Interviewer: The target is a hemerythrin-like domain-containing protein from Gammaproteobacteria, possibly just one domain of it. Our antibody Fv starts at a site formed by two helical stretches and their connecting loop. Numbering runs sequentially along each chain.

Target sequence: MSTITRALHQEHADCDAHFSAAEAAVSESDWDTGRICFARFKQSLEAHLAKEEQVLFPEFERRTGMTAGPTAVMRQEHEQMRWLLEDLESAVFQADAERFLGLAESLMILIQQHNMKEENMLYPMADRAIPLSPEFLAALAVDPEALA

Starting Fv: VH: QVQLQQSDAELVKPGASVKISCKASGYNFTTNYMHWVKQKPEQGLEWIGYIFPFLDITKYNEKFKGKATLTADKSSSTAYMQLNSLTSEDSAVYFCKMGQTGYWGQGTTLTVSS VL: DIVMTQSQKFMSTSLGNRVSVTCKASQNINNRLAWFQQKPGQSPKTLIYSASIRFSGVPDRFTGSGSGTDFTLTINNVQSEDLAEYFCQQYKSPSMTFGGGTKLEIK

Folding the sequences together gives this model.
């Protein structure tokens, strides 16, 4: 039923685990581990945002005609996330724990609010508006067998 | 509520090995560090090392390299410390500890007696 | 290694008084310092982290202060249950080290 919703919800959970691990390492003053965990988080989050911006949002906009609606809000929030990621990256490489953890709290709140909007509104709308062809699922990197 | 439950006290002979467990509940075991600390009577606390289950990495105080081996079982949220080649110098209370500033286990008393 | 020094091994006080336990680091540790309480026969209990932030469930009569190399745990309105040993710990590096402890006695 909620094929796009279920798949991308799982990606949100996976990103959250990498973020939690990075915070733990910084809290422990384990900067080598913190940099590794943050790099994995950043890569995971950026890949997720890119697939939404390049595949999901354009198809949603095309199918619904909504270009100034929910996807416009999500794109703006993605840019806010990228600004925070750059600042977090600077803080982790400079071993600045107070700055990193303060920025991390801000990003956590942004991600939680953003993910709630996607999971409760955008993804269900997309599930109704977009035919789940094999081509679309492949472009979104969603395993069709995992959704059976 | 965070809880760290350690295994029972051990009485062992010199030269033996022992494995102490620490079962965690009330938090995400996998994404948090688990530290081990030694306390001898009338002496201070000594850091032994940590395990970070998310990456399955360990770090040891140089003093305990070869003496202690730290492992974790993510499915049971249980950390383990094995102590090898026991001597009377290893008689102490051993604590597991959630992170550098978190909760402490109740301690496990190890007595090495000939 | 970062050496943590608690110069007072023993302190004695009366109920209701204020006491200060000091801790000195051998190098700058910013605010990466924690305080623990250990009652006789018990495991340590975290009191303070980040030099001044109380751990969950810790009464506000316990306060921490300082940064850099000099740190203080202050116990206001000392209660009978405060009979314990108090340790500082640095976590500026992944290799934690502890102070030698300060035993508080209550007359």
């Amino acid at each position: 039923m909620s094929t796009i919703t279920r798949a991308l919800h799982q990606e949100h959970a996976d990103c959250d685990a990498h973020f939690s691990a990075a915070e733990a390492a910084v809290s422990e003053s384990d900067w080598d581990t913190g940099r590794i965990c943050f790099a994995r988080f950043k890569q995971s989050l950026e890949a997720h945002l890119a697939k939404e911006e390049q595949v999901l949002f354009p198809e949603f906009e095309r199918r619904t005609g909504m270009t100034a609606g929910p996807t416009a809000v999500m794109r703006q929030e993605h840019e806010q996330m990228r600004w925070l990621l750059e600042d977090l990256e600077s803080a982790v490489f400079q071993a600045d724990a107070e700055r990193f953890l303060g920025l991390a709290e801000s990003l956590m709140i942004l991600i939680q609010q953003h993910n709630m909007k996607e999971e409760n509104m955008l993804y269900p709308m997309a599930d109704r508006a977009i035919p789940l062809s094999p081509e679309f699922l492949a472009a979104l990197a969603v395993d069709p067998e995992a959704l059976a | 509520q965070v809880q760290l439950q350690q295994s029972d006290a051990e009485l062992v002979k010199p030269g033996a090995s022992v494995k102490i467990s620490c079962k965690a509940s009330g938090y995400n075991f996998t994404t948090n560090y688990m530290h081990w600390v030694k306390q001898k009577p009338e002496q201070g606390l000594e850091w032994i090392g940590y395990i970070f289950p998310f990456l399955d990495i360990t770090k040891y105080n140089e003093k305990f390299k070869g003496k202690a081996t730290l492992t974790a079982d993510k499915s049971s949220s249980t950390a383990y410390m094995q102590l090898n080649s026991l001597t009377s110098e290893d008689s102490a209370v051993y604590f597991c500890k959630m992170g550098q500033t978190g909760y402490w286990g109740q301690g496990t008393t190890l007595t090495v007696s000939s | 290694d970062i050496v943590m020094t608690q110069s007072q091994k023993f302190m004695s006080t009366s109920l209701g008084n204020r006491v200060s336990v000091t801790c000195k680091a051998s190098q700058n540790i910013n605010n990466r310092l924690a305080w623990f309480q250990q009652k006789p026969g018990q495991s340590p209990k975290t009191l303070i982290y980040s030099a001044s932030i109380r751990f969950s469930g810790v009464p506000d009569r316990f306060t921490g202060s300082g940064s850099g190399t000099d740190f203080t745990l202050t116990i206001n309105n000392v209660q009978s249950e405060d009979l314990a040993e108090y340790f500082c710990q640095q976590y500026k590096s992944p290799s934690m080290t502890f102070g030698g402890g300060t035993k508080l006695e209550i007359k």

Designer: The structures and binding effects here are all model predictions, not experimental findings.

Interviewer: The first mutant is VH Y33L/H35A/Y50H. Tyr33 lies against the target's Ala24, Ala25, Glu28 and Asp30. Tyr33 and Tyr50 hydrogen-bond to Asp30, and His35 to Glu28. Does it bind more or less avidly?

Designer: Far less avidly, the prediction suggests, and no reliable pose emerges. Disturbing the partners of both acidic residues at once probably costs too much.

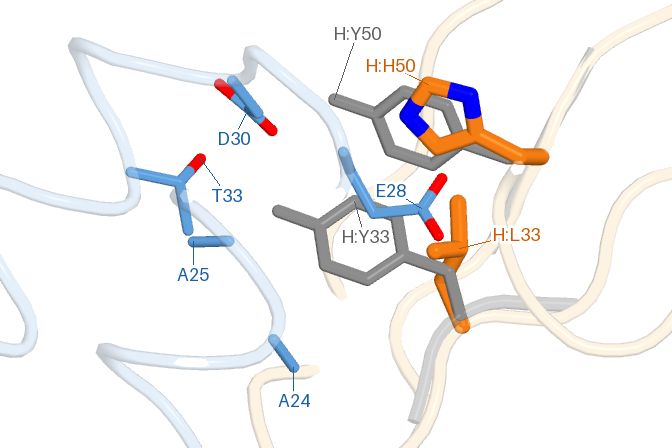
VH Y33L/Y50H overlaid on the parent pose near Glu28 and Asp30, with old side chains gray, new ones orange and target residues blue. These views use one predicted model apiece and draw its polar contacts as dashes; the description keeps to bonds found in a majority of the models.

Interviewer: Next is VH Y33R/Y50W/F52I, changing both tyrosines and Phe52, which touches the target's Ala21 and Thr33. What is the outcome for complex formation?

Designer: It is predicted to be strongly disfavoured, with no settled pose. Arginine might suit an acidic site, but this combination may lose the close fit of the original rings.

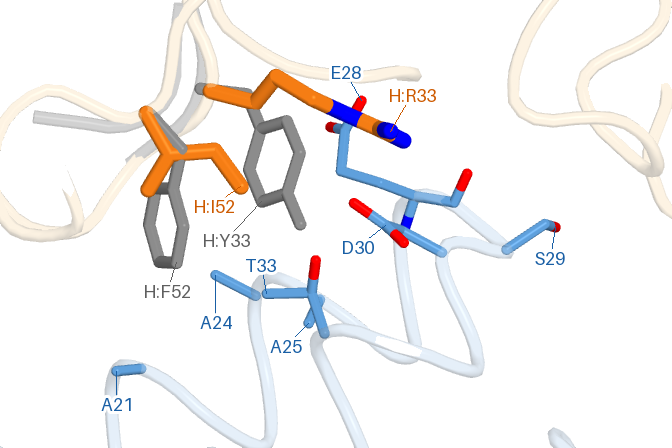
VH Y33R/F52I overlaid on the parent pose near the target's Ala21, Glu28 and Asp30.

Interviewer: What does VH Y50K alone do to affinity, given Tyr50's hydrogen bond to Asp30?

Designer: It raises predicted affinity, so this becomes the parent sequence. Lys50 forms a salt bridge with the target's Glu28 and hydrogen-bonds to its backbone. VH Phe52 gains contact with Ala24, while VL Arg32 loses its bond to Ser29. The charge pairing probably outweighs the lost hydrogen bonds.

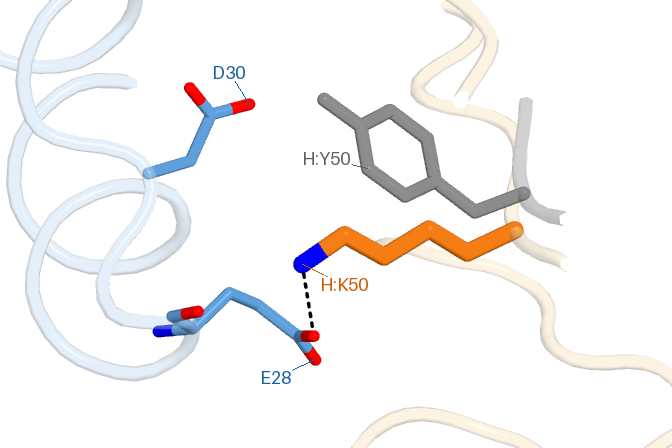
VH Y50K beside the target's Glu28 and Asp30.

Interviewer: Now VH H35F/F52R/F54L. His35 bonds to the target's Glu28, Phe52 touches Ala21, Ala24 and Thr33, and Phe54 touches Ala21 and Cys37. Gain, loss, or wash?

Designer: A large predicted loss, without a dependable pose. Phenylalanine cannot donate histidine's hydrogen bond, and arginine brings charge to a mostly nonpolar patch. Any of the edits could be responsible.

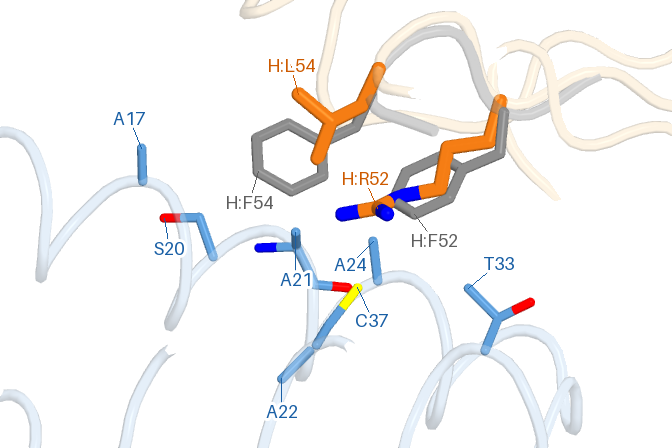
VH F52R/F54L overlaid on the parent pose near the target's Ala21, Thr33 and Cys37.

Interviewer: VH Ile57 rests on the target's Thr33, and Gln100 lies against Glu28, bonding to it through the backbone. Would I57T/Q100R strengthen the grip?

Designer: No, the modelled grip weakens. Arg100 keeps glutamine's contacts but gains no salt bridge. Thr57 makes no lasting contact, and VL Arg32 loses its bond to Ser27's backbone. Those losses may explain the decline.

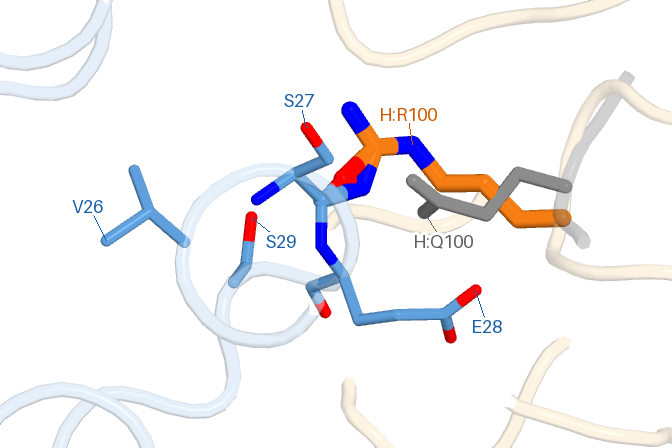
VH Q100R beside the target's Ser27, Glu28 and Ser29.

Interviewer: In this parent sequence, VL Tyr91 has no persistent contact and Lys92 only grazes the target's Ser29. Does Y91W/K92G do anything to binding?

Designer: Not really, it is predicted to be neutral. Trp91 meets Ser27 and bonds to Ser29 through its backbone, Gly92 still grazes Ser29, and VH Gln100 adds a bond to Glu28. The extra contacts bring no clear benefit, so the parent sequence stays.

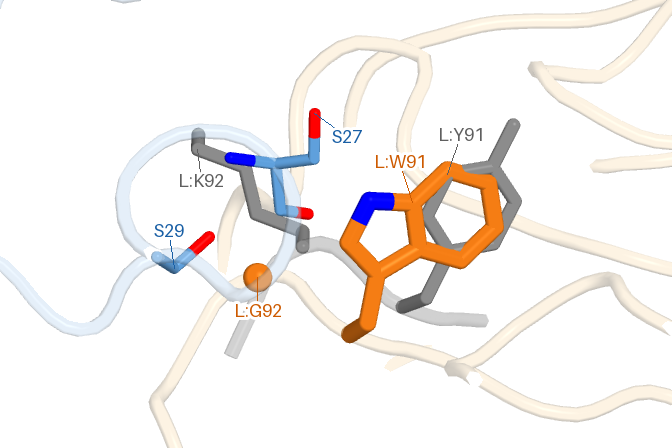
VL Y91W/K92G beside the target's Ser27 and Ser29.

Interviewer: Take VH T31I/K50Y with VL N31D. Thr31 brushes the target's Ala17, Ser20, Ala21 and Ala24, Lys50 pairs with Glu28, and Asn31 has no regular contact. More or less avid binding?

Designer: Much less avid in the model, which finds no convincing pose. The salt bridge goes, isoleucine may crowd the helix, and aspartate adds negative charge against an acidic site. Their effects cannot be separated.

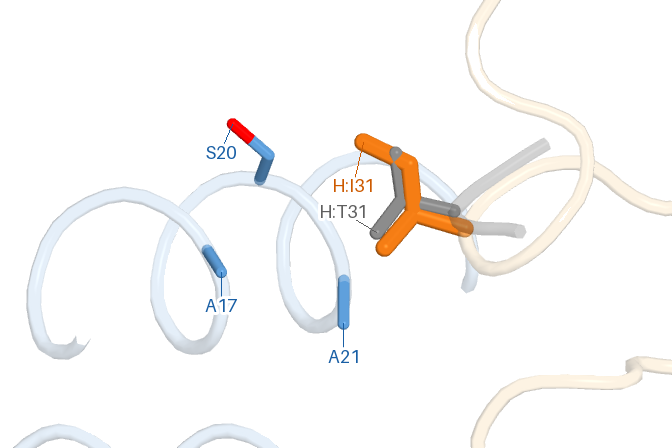
VH T31I near the target's Ala17, Ser20 and Ala21.

Interviewer: VH Leu55 touches the target's Cys37, and VL Pro94 skims Glu28 and Ser29. How does VH L55F with VL P94D affect complex formation?

Designer: It is predicted to be disfavoured. Phe55 spreads across Thr33, Ile36, Cys37 and Arg40, and VH Gln100 gains bonds to Glu28, but Phe54 loses Cys37 and Ile57 loses Thr33. The ring may displace its neighbours, and Asp94, still skimming Glu28 and Ser29, may be repelled.

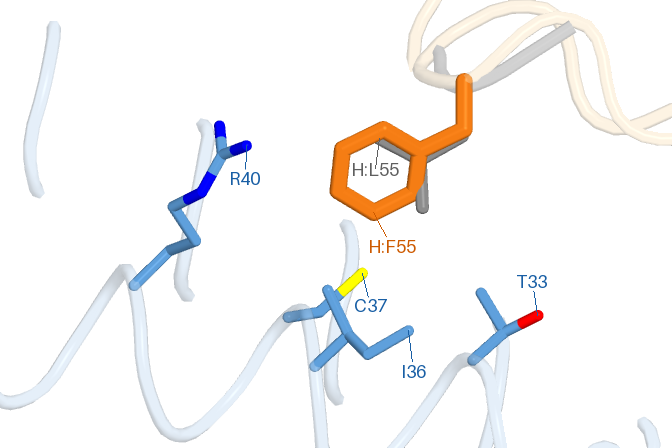
VH L55F beside the target's Thr33, Ile36, Cys37 and Arg40.

Interviewer: What does VH Y33H/Q100R with VL A51S do to affinity? Tyr33 covers the target's Ala24, Ala25 and Glu28 and bonds to Asp30, Gln100 holds Glu28, and Ala51 makes no stable contact.

Designer: Predicted affinity drops sharply, and the pose becomes uncertain. Arg100 kept a pose earlier, so I suspect His33, which may be too short to reach Asp30.

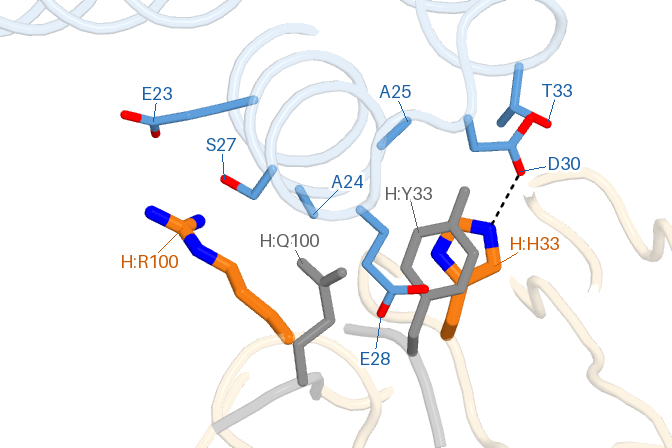
VH Y33H/Q100R near the target's Ala24, Glu28 and Asp30.

Interviewer: Next, VH K59R/G99N with VL S50D. Lys59 forms a salt bridge with the target's Asp30, Gly99 grazes Glu28, and Ser50 has no consistent contact. Gain, loss, or wash?

Designer: A predicted gain, and all three edits enter the parent sequence. Arg59 keeps the salt bridge and adds a hydrogen bond to Thr33, while Asn99 and Asp50 make no new contacts. Arginine's broader hydrogen-bonding group may help, though its contribution is not isolated.

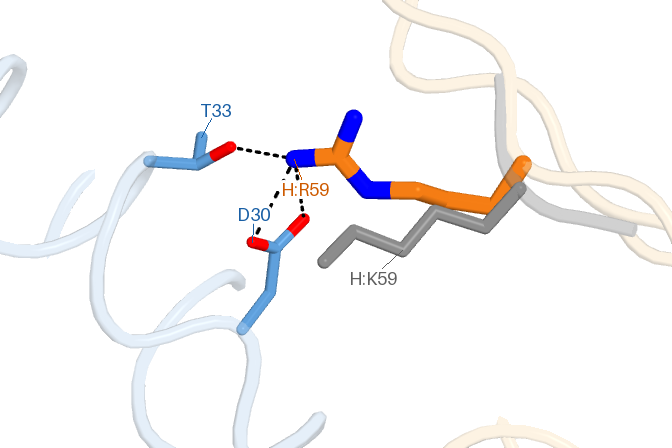
VH K59R beside the target's Asp30 and Thr33.

Interviewer: VH Lys50 still pairs with the target's Glu28, and VL Met96 has no sustained contact. Would VH K50Y with VL M96A strengthen the grip?

Designer: Yes, it strengthens modelled binding, and both edits carry forward. Tyr50 bonds to Asp30 again, and VL Arg32 and Tyr91 regain their bonds to Ser29. VH Phe52 loses Ala24, and Arg59 loses its Thr33 bond. Lysine beat tyrosine earlier, so the preference may depend on the surroundings. Ala96 stays off the target but might make room for the loops to settle.

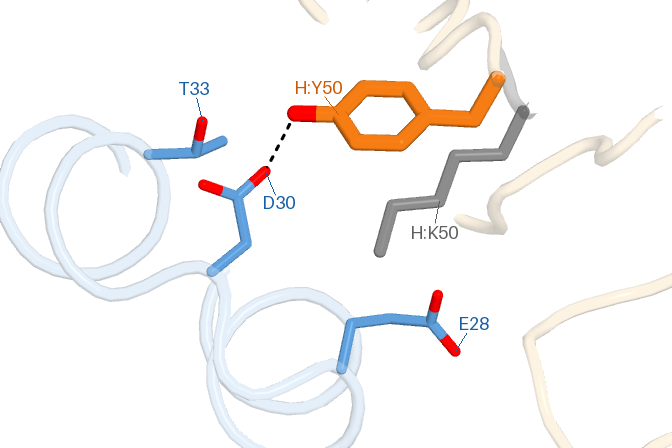
VH K50Y beside the target's Glu28, Asp30 and Thr33.

Interviewer: VH Gln100 still lies against Glu28, with its backbone hydrogen bond. Does Q100E alone do anything to binding?

Designer: Yes, it greatly weakens predicted binding, leaving no trustworthy pose. Glutamate is nearly the same shape as glutamine, so repulsion from the target's Glu28 is the likely cause.

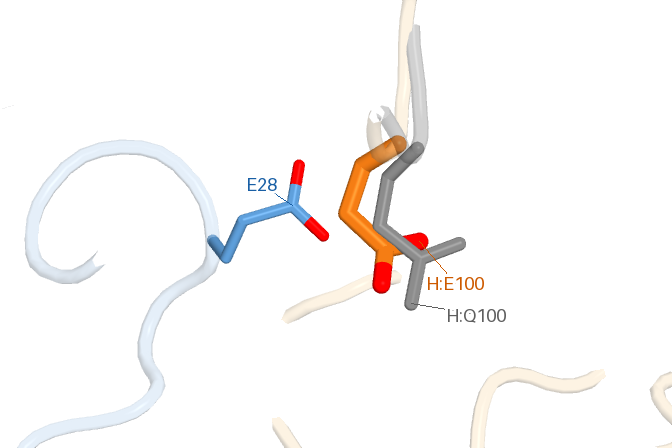
VH Q100E overlaid on the parent pose beside the target's Glu28.

Interviewer: Consider VH Y50W/F54Y with VL R32M. Tyr50 bonds to the target's Asp30, Phe54 touches Ala17, His18, Ala21 and Cys37, and Arg32 bonds to Ser29 and Ser27's backbone. More or less avid?

Designer: Far less avid by prediction, and the Fv docks differently. Trp50 meets the target's Leu101, Met32 meets Leu84, and Tyr54 finds no firm contact. Losing the polar links to the original site may explain the move.

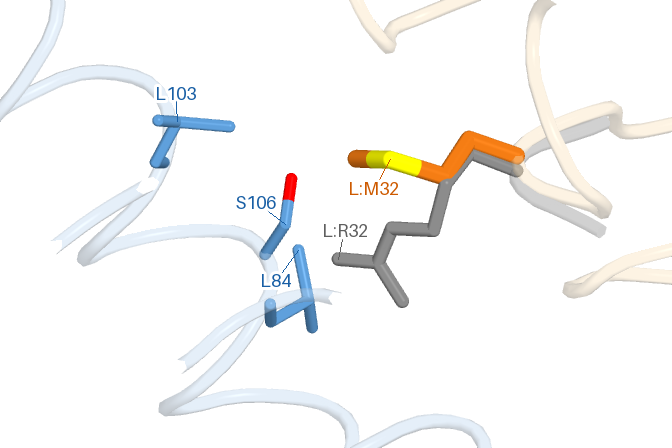
VL R32M near the target's Leu84, Leu103 and Ser106, with the old binder overlaid on the new pose.

Interviewer: VH Phe52 touches the target's Ala21, Thr33 and Cys37, and VL Tyr91 bonds to Ser29 through its backbone. What does VH F52G with VL Y91F mean for complex formation?

Designer: It is predicted to be heavily disfavoured, with no credible pose. Phe91 could still make a backbone bond, so the gap left by removing Phe52's ring is the likelier cause.

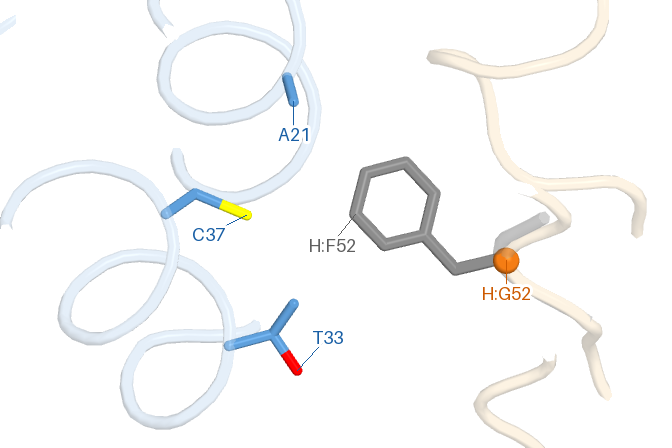
VH F52G overlaid on the parent pose near the target's Ala21, Thr33 and Cys37.

Interviewer: Which design comes out best overall?

Designer: The one carrying VH K59R/G99N and VL S50D/M96A, with VH Tyr50 restored. It is predicted to bind far better than the start, with moderate confidence in its interface.

Final Fv: VH: QVQLQQSDAELVKPGASVKISCKASGYNFTTNYMHWVKQKPEQGLEWIGYIFPFLDITRYNEKFKGKATLTADKSSSTAYMQLNSLTSEDSAVYFCKMNQTGYWGQGTTLTVSS VL: DIVMTQSQKFMSTSLGNRVSVTCKASQNINNRLAWFQQKPGQSPKTLIYDASIRFSGVPDRFTGSGSGTDFTLTINNVQSEDLAEYFCQQYKSPSATFGGGTKLEIK

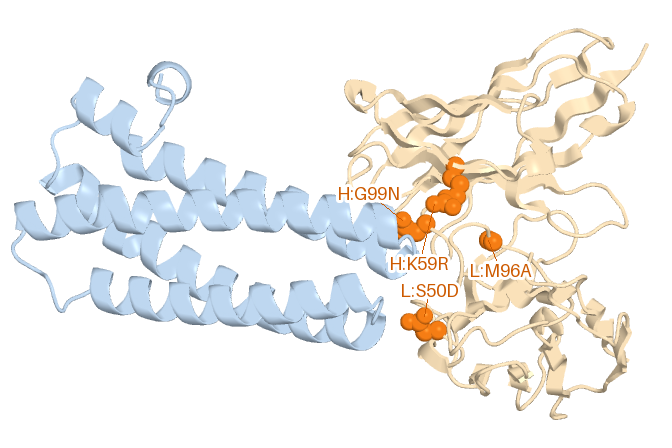
The final complex, with the target pale blue, the binder pale orange and side chains differing from the start as orange spheres.

Interviewer: So what does this target want from a binder?

Designer: The predictions favour hydrogen-bond donors and positive charge around its Glu28 and Asp30. VH His35 and a neutral Gln100 hold Glu28, while Tyr33, Tyr50 and Arg59 engage Asp30. Lysine can also serve at VH 50, depending on context. VL Arg32 and the backbone of Tyr91 hold the neighbouring Ser29.

The helical surface around the target's Ala21, Thr33 and Cys37 suits aromatic rings at VH 52 and 54, with leucine at 55 alongside. Every mutant replacing VH Tyr33, His35, Phe52 or Phe54 fares far worse, though always with other edits present. Above all, avoid negative charge at VH 100, and do not assume that bulkier side chains or extra contacts improve predicted binding.